# Mutations in a minibinder designed against Natronomonas thioredoxin

Target thioredoxin: MSVTLKDFYADWCGPCKTQDPILEELAEDYPDVEFDKVDVDSEQDVANEYQVRSLPTLIVENDQGVVERFVGVTQRDDLETALGDAGA

Starting 90-residue minibinder: RSLLEELVDALREYGIIVDEDVYRALEEAQDDPEDLAEALYEQYEGYEDEDDVFRQIEDMLDDMENNEYSPHPYMFRRIRDALRRLRRRR

Structure prediction before any mutation:
């Protein structure tokens, strides 16, 4: 089961700066999860595909599709639950 | 700085995506608080996470209303009040 956490962000997004260290620490404990940072300014097609309208938006997905979607700063516990549900 | 420019900068700082279509809709409001609120409502409503997005917008407007260094603090209050009225009508 391939698990990805997509982090939709932009350099102008203040709350994204709060989210970044949470994701950096989480990634240390989940080496098999792909942490995919999506810059909405340079990857507008991807942001549109996932209908992202505010940042940060975090999407946990696996080979079967989207497992969970979070809007706004999201704490580690909620992300870990979603990663487990996705198969990580 | 114009009200439009201040509004767009604040929206982005709070993580709200302002693409070309949103920017154009806000520009057409010609700095009228009621028309700006209507544009915000129309551009961001209709999505599954719209309640989260509107909460972020209203938080931004509250903060901008209380910002003593903003050249337009009372305009942000008017935008917020108008946006709240539009959201209550559903």
């Amino acid at each position: 089961m391939s698990v990805t956490l997509k982090d939709f962000y932009a350099d102008w997004c203040g709350p994204c700066k709060t989210q970044d260290p949470i994701l950096e620490e989480l990634a240390e404990d989940y080496p098999d999860v792909e942490f995919d940072k999506v810059d909405v300014d340079s990857e507008q097609d991807v942001a549109n595909e996932y209908q992202v309208r505010s940042l940060p938006t975090l999407i946990v997905e696996n080979d079967q599709g989207v497992v969970e979607r979070f809007v706004g700063v999201t704490q580690r516990d909620d992300l870990e639950t979603a990663l487990g549900d996705a198969g990580a | 700085r114009s009200l439009l420019e201040e509004l767009v900068d604040a929206l982005r700082e709070y993580g709200i995506i302002v693409d070309e279509d949103v920017y154009r809709a806000l520009e057409e409001a010609q700095d009228d608080p009621e028309d700006l609120a209507e544009a915000l409502y129309e551009q961001y409503e209709g999505y599954e996470d719209e309640d989260d997005v509107f909460r972020q917008i209203e938080d931004m407007l509250d903060d901008m209303e209380n910002n003593e260094y903003s050249p337009h603090p009372y305009m942000f209050r008017r935008i917020r009040d108008a946006l709240r009225r539009l959201r209550r009508r559903r």

The site comprised target residues W12 to P15, V40, the loop from Q51 to L55, and strand residues R69 and V71. All structures and outcomes were computed, with nothing measured in a laboratory.

Each variant was made from and compared with the best design so far, called the parent sequence. Residues belong to the binder unless marked as the target's.

## G15A + Y47I + D49R

Among these loop residues, G15 formed a backbone hydrogen bond with target L55, Y47 hydrogen-bonded to target R53, and D49 made a salt bridge with target R69. Predicted binding was far weaker, and the binder could not be placed reliably. Crowding at position 15, loss of the tyrosine or repulsion between arginines could each have contributed.

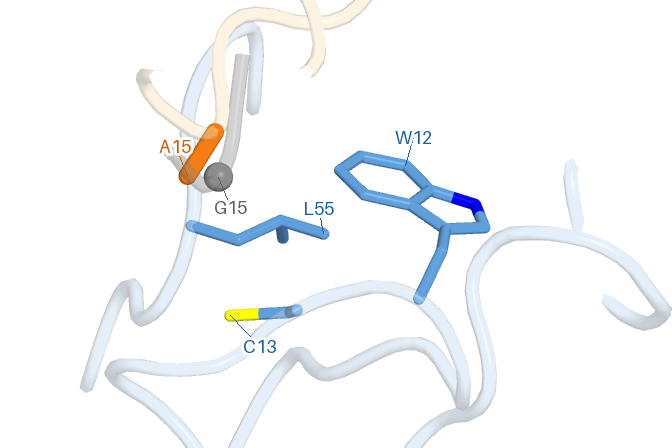
G15A is shown with target W12, C13 and L55, with the old side chain in gray, the new one in orange and target residues in blue. In every panel, a dashed line is a polar contact in that particular model; a bond that most other predictions lack is treated as absent in the text.

## R12K + I16K

R12, in helix 1, rested against target W12, while loop residue I16 grazed target W12, R53 and S54. Computed binding went down. K12 kept the tryptophan contact and K16 hydrogen-bonded to target S54, but D52 lost its contact with target V71. Lysine may cover an indole ring less well than arginine's flat guanidinium group does.

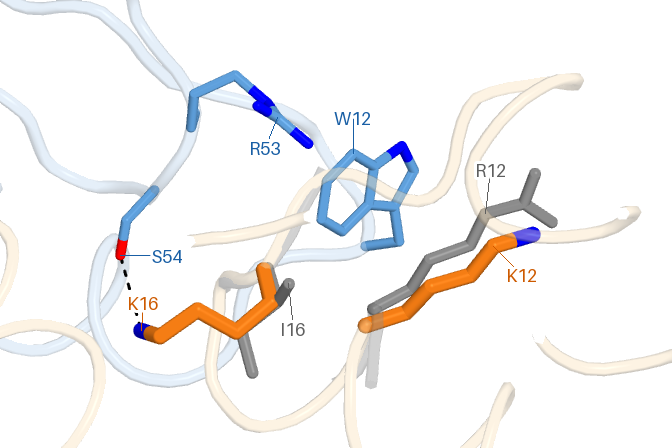
I16K and R12K are shown with target W12, R53 and S54.

## I17D + D52W

Loop residue I17 nestled among target V40, V52, R53 and L55, pairing its backbone with that of target R53. D52, in helix 4, touched target V71. Computed binding fell sharply, leaving no dependable model of the complex. Placing a charge in a largely hydrophobic patch was the likelier cause, although the bulky tryptophan may also have interfered.

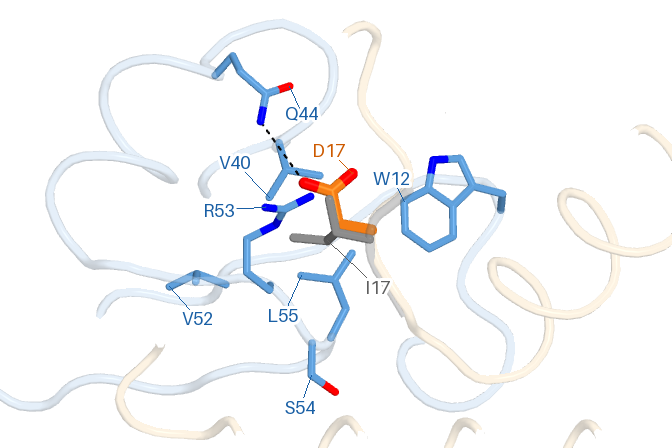
I17D is shown with nearby target residues, including V40, V52, R53 and L55.

## G15S + Y44R + Y47W

G15 bonded to the backbone of target L55, while Y44, in helix 3, and Y47 both lay against target R53. The variant had much weaker predicted binding, and its placement was uncertain. As with G15A, the loop may have lacked room for a side chain, and R44 could also have repelled target R53.

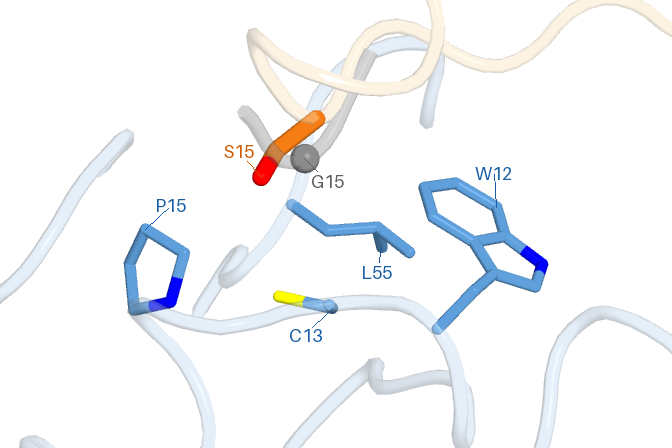
G15S is shown with target W12, C13, P15 and L55.

## E13F + Y47W

E13, in helix 1, shared a backbone hydrogen bond with target G14, and Y47 bonded to target R53. Predicted binding was essentially unchanged. F13 kept its bond and added packing against target G14. W47 lay against target Q51 and R53, but neither it nor Q43 now bonded to the arginine, so gains and losses may have cancelled. Y47W alone therefore seemed unlikely to explain the preceding variant.

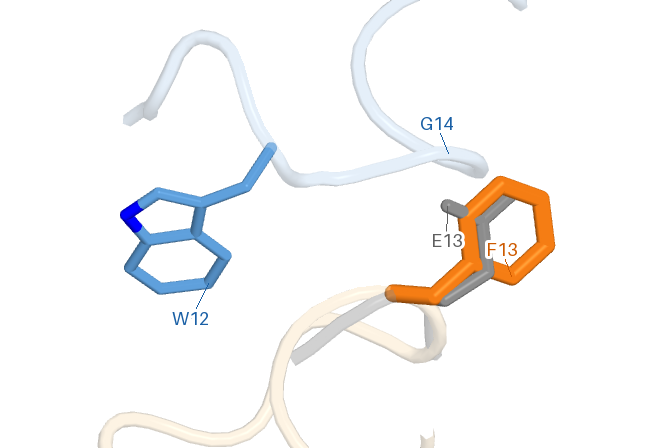
E13F is shown with target W12 and G14.

## Y44F + D52L

Y44 contacted target R53, and D52 contacted target V71. Computed binding held steady. Both replacements preserved those contacts, and E48 came to rest against target R69. Neither the hydroxyl at position 44 nor the charge at position 52 appeared essential.

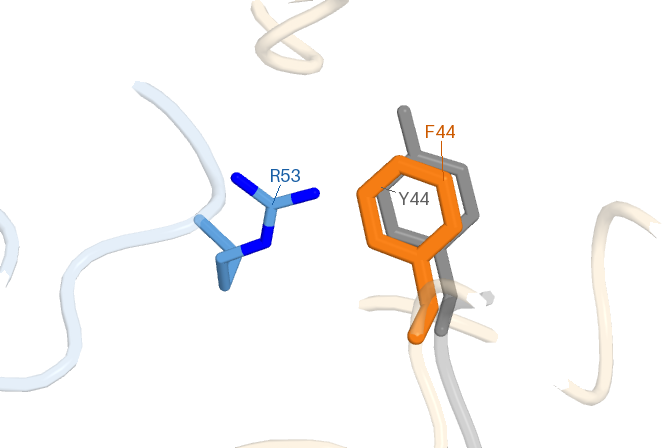
Y44F is shown with target R53.

## R12Q + Y14T + D49E

R12 lay on target W12, Y14 in helix 1 brushed target P15 and L55, and D49 engaged target R69 and V71. Predicted binding was weaker. All these contacts persisted, including the salt bridge, so they did not explain the decline.

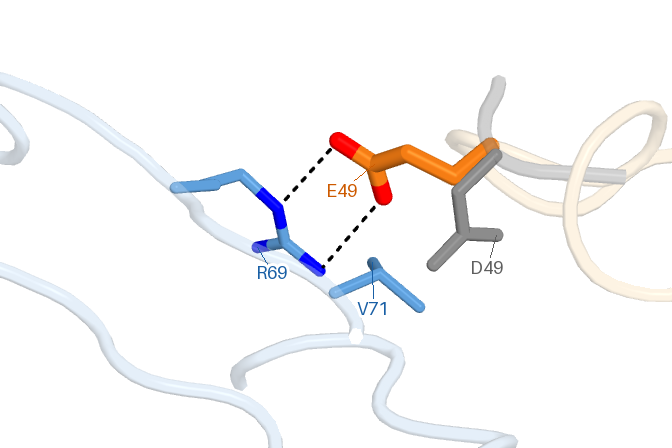
D49E is shown with target R69 and V71.

## E13Y + Y14F

E13 held target G14 through its backbone, while Y14 only skimmed target P15 and L55. Computed binding went up, and this variant became the parent sequence. Y13 retained the bond and also packed against target G14, whereas F14 remained peripheral. Glycine leaves its backbone exposed to an aromatic ring, which plausibly helped, although the two mutations were not separated.

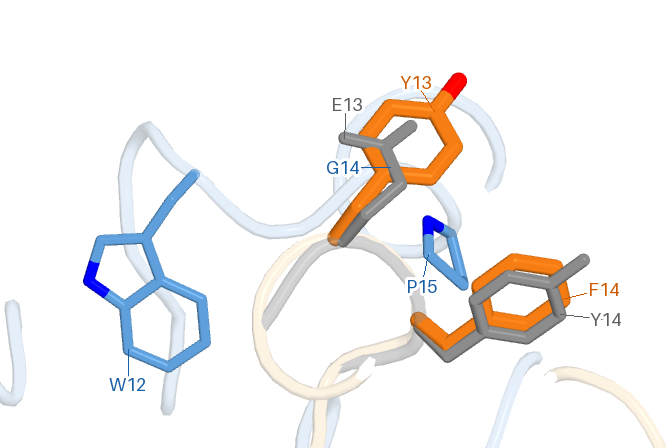
E13Y and Y14F are shown with target W12, G14 and P15.

## Q43A + Y44I + D52A

In helix 3, Q43 made a backbone hydrogen bond to target R53 and Y44 leaned on the same residue, while D52 touched target V71. Predicted binding stayed about level, and the parent sequence was retained.

A52 still met target V71. A43 and I44 scarcely reached target R53, and Y47 lost its bond to it. That arginine instead gained a salt bridge with D19 and another hydrogen bond with the I17 backbone, while E48 contacted target R69. The new interactions may have offset those lost.

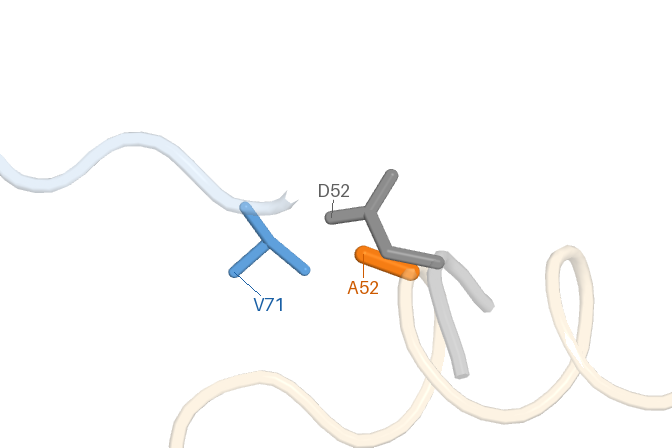
D52A is shown with target V71.

## Y44V + E48P

Y44 lay against target R53, whereas loop residue E48 had no lasting target contact. The pair gave stronger predicted binding and was carried forward.

P48 packed against target Q51. V44 hardly touched target R53, which lost its bond with Q43 but gained the D19 salt bridge, the extra I17 bond and contact with binder V53. As with Y44I, a smaller side chain seemed to let the arginine settle differently. Here the Y47 bond survived and proline may have stiffened the loop, either of which could account for the better result.

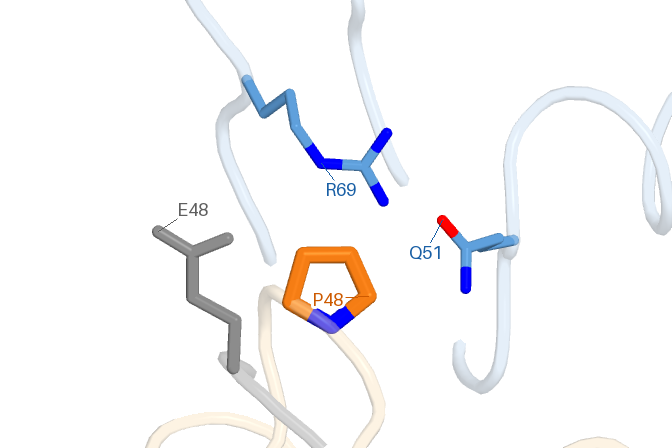
E48P is shown with target Q51 and R69.

## D49Y + Q56M

D49 formed the salt bridge with target R69, and Q56, in helix 4, hydrogen-bonded to target S54 and the backbone of target L55. Computed binding dropped steeply. Y49 lay against target R69 and V71, and M56 against target S54, but the polar bonds were gone and I17 no longer reached target V40. Packing apparently could not replace charge pairing and hydrogen bonding here.

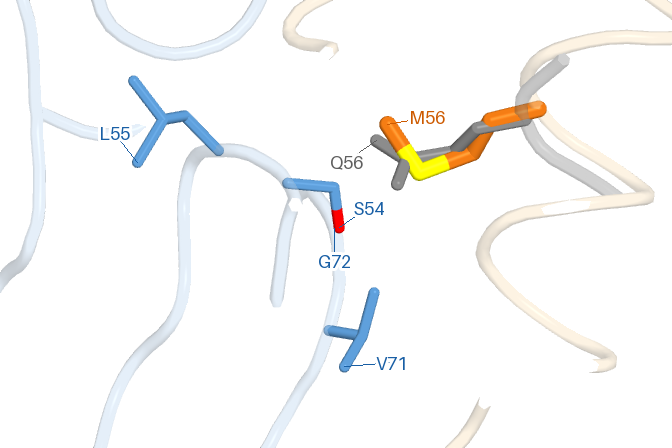
Q56M is shown with target S54, L55, V71 and G72.

## L3F + F14H + D52A

L3, in helix 1, made no consistent target contact, F14 grazed target P15 and L55, and D52 touched target V71. Predicted binding was stronger, making this the new parent sequence. The replacements had the same contacts as before, while I17 added packing against target S54. These contacts offered little explanation, and no single mutation could be credited.

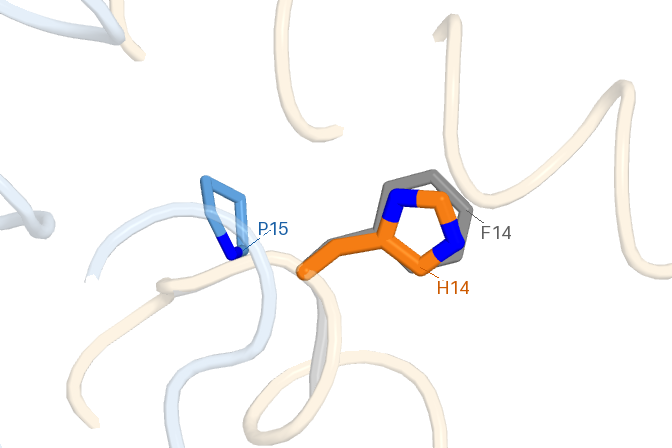
F14H is shown with target P15.

## E6S + E20K

Neither E6, in helix 1, nor E20, in helix 2, maintained contact with the target. Computed binding barely moved, and the mutations were not kept. Both replacements also stayed off the interface, which probably explained the tolerance of altered charge.

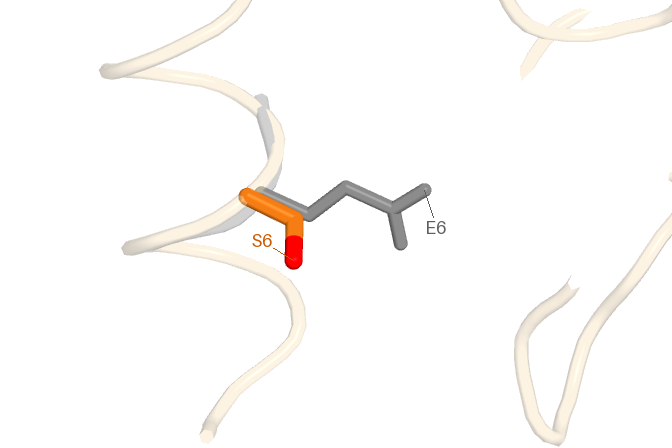
E6S is shown, with no target residue close enough to draw.

## R12L + I16V + Y47V

R12 rested on target W12, and I16 brushed target W12, R53 and S54. Y47 lay against target Q51 and R53, hydrogen-bonding to the latter. Predicted binding became far weaker.

L12 and V16 made similar contacts to their predecessors, but V47 kept only its packing against target R53. The D19 salt bridge disappeared, as did the extra I17 bond to target R53 and the I17 contact with target S54. Tyrosine may have held the arginine in position for its other partners.

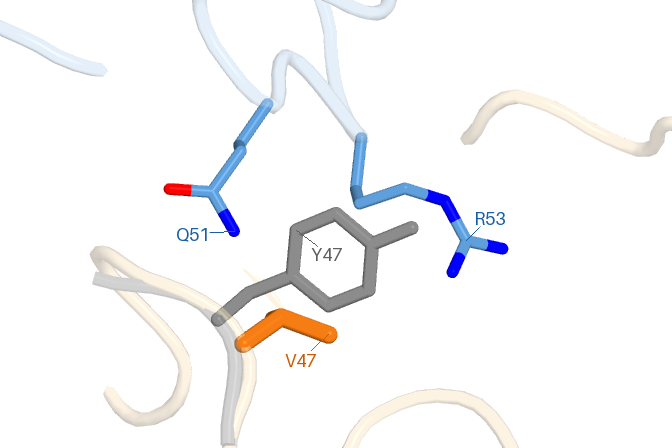
Y47V is shown with target Q51 and R53.

## Q30G + L61A

Q30, in a loop, and L61, in helix 4, had no persistent target contacts. There was no appreciable change in predicted binding, so the parent sequence stood. The smaller residues likewise made none, suggesting that these positions mattered little to the interface.

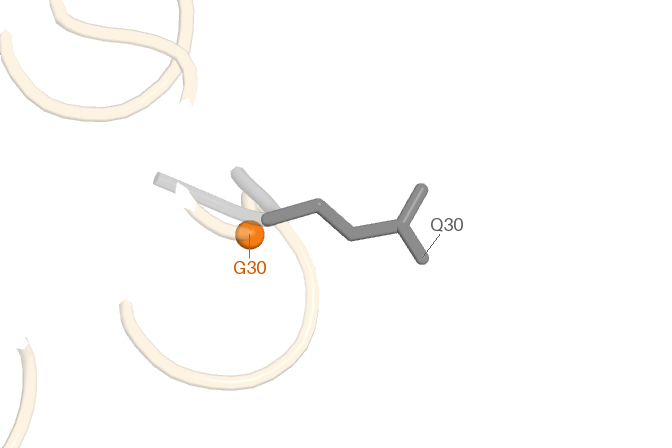
Q30G is shown, with no target residue near enough to include.

## R12I + Y13I

R12 contacted target W12, while Y13 both covered target G14 and bonded to its backbone. Computed binding went down greatly. I12 still met the tryptophan, but I13 lost the backbone bond and only grazed target G14 and P15. Y47 also lost its bond to target R53. Adjacent β-branched residues may have distorted the end of helix 1, where glutamate, phenylalanine and tyrosine had all supported the backbone bond.

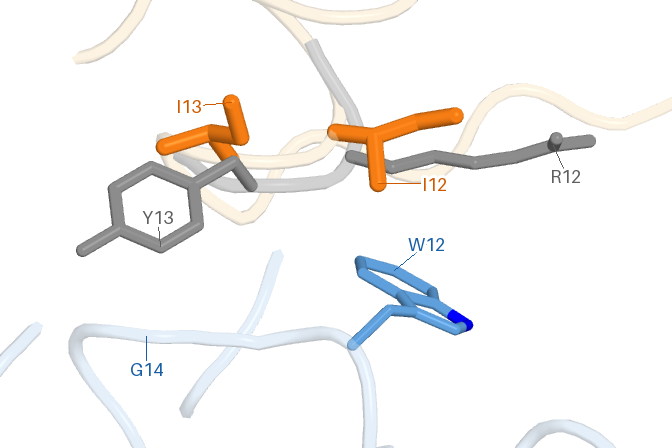
Y13I and R12I are shown with target W12 and G14.

## The final design and the target's preferences

The best design was the L3F + F14H + D52A variant. Relative to the start it carried L3F + E13Y + Y14H + Y44V + E48P + D52A, with far stronger predicted binding and a confidently modelled interface.

Final sequence: RSFLEELVDALRYHGIIVDEDVYRALEEAQDDPEDLAEALYEQVEGYPDEDAVFRQIEDMLDDMENNEYSPHPYMFRRIRDALRRLRRRR

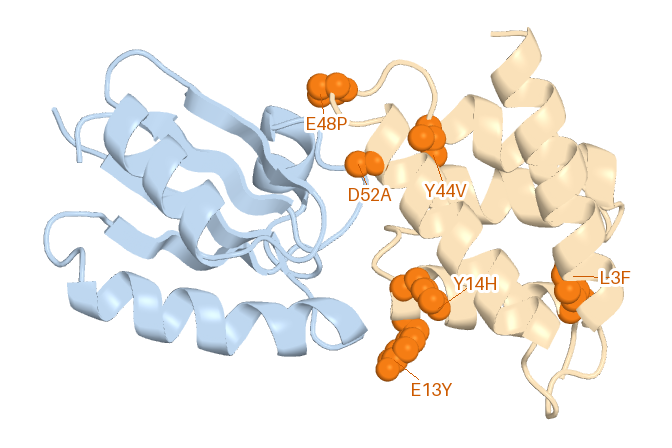
The final complex is shown with the target in pale blue, the binder in pale orange and side chains that differ from the start as orange spheres.

The predictions favored backbone hydrogen bonds from binder positions 13, 15 and 17 to target G14, L55 and R53, respectively. These went best with an aromatic residue at 13, glycine at 15 and hydrophobic isoleucine at 17. Around target R53, the preferred arrangement combined Y47 and D19 with a smaller residue at 44 and proline at 48. D49 supplied the charge partner for target R69, and Q56 the hydrogen bonds to target S54 and L55. Arginine remained the safest choice at 12, against target W12, whereas position 52 accepted aspartate, leucine or alanine.

Because mutations were always combined, individual effects remained inferences. With that limit, the predictions argued against a side chain at 15, a charge at 17, β-branched residues at 13 or 47, and exchanging the polar interactions at 49 and 56 for packing alone.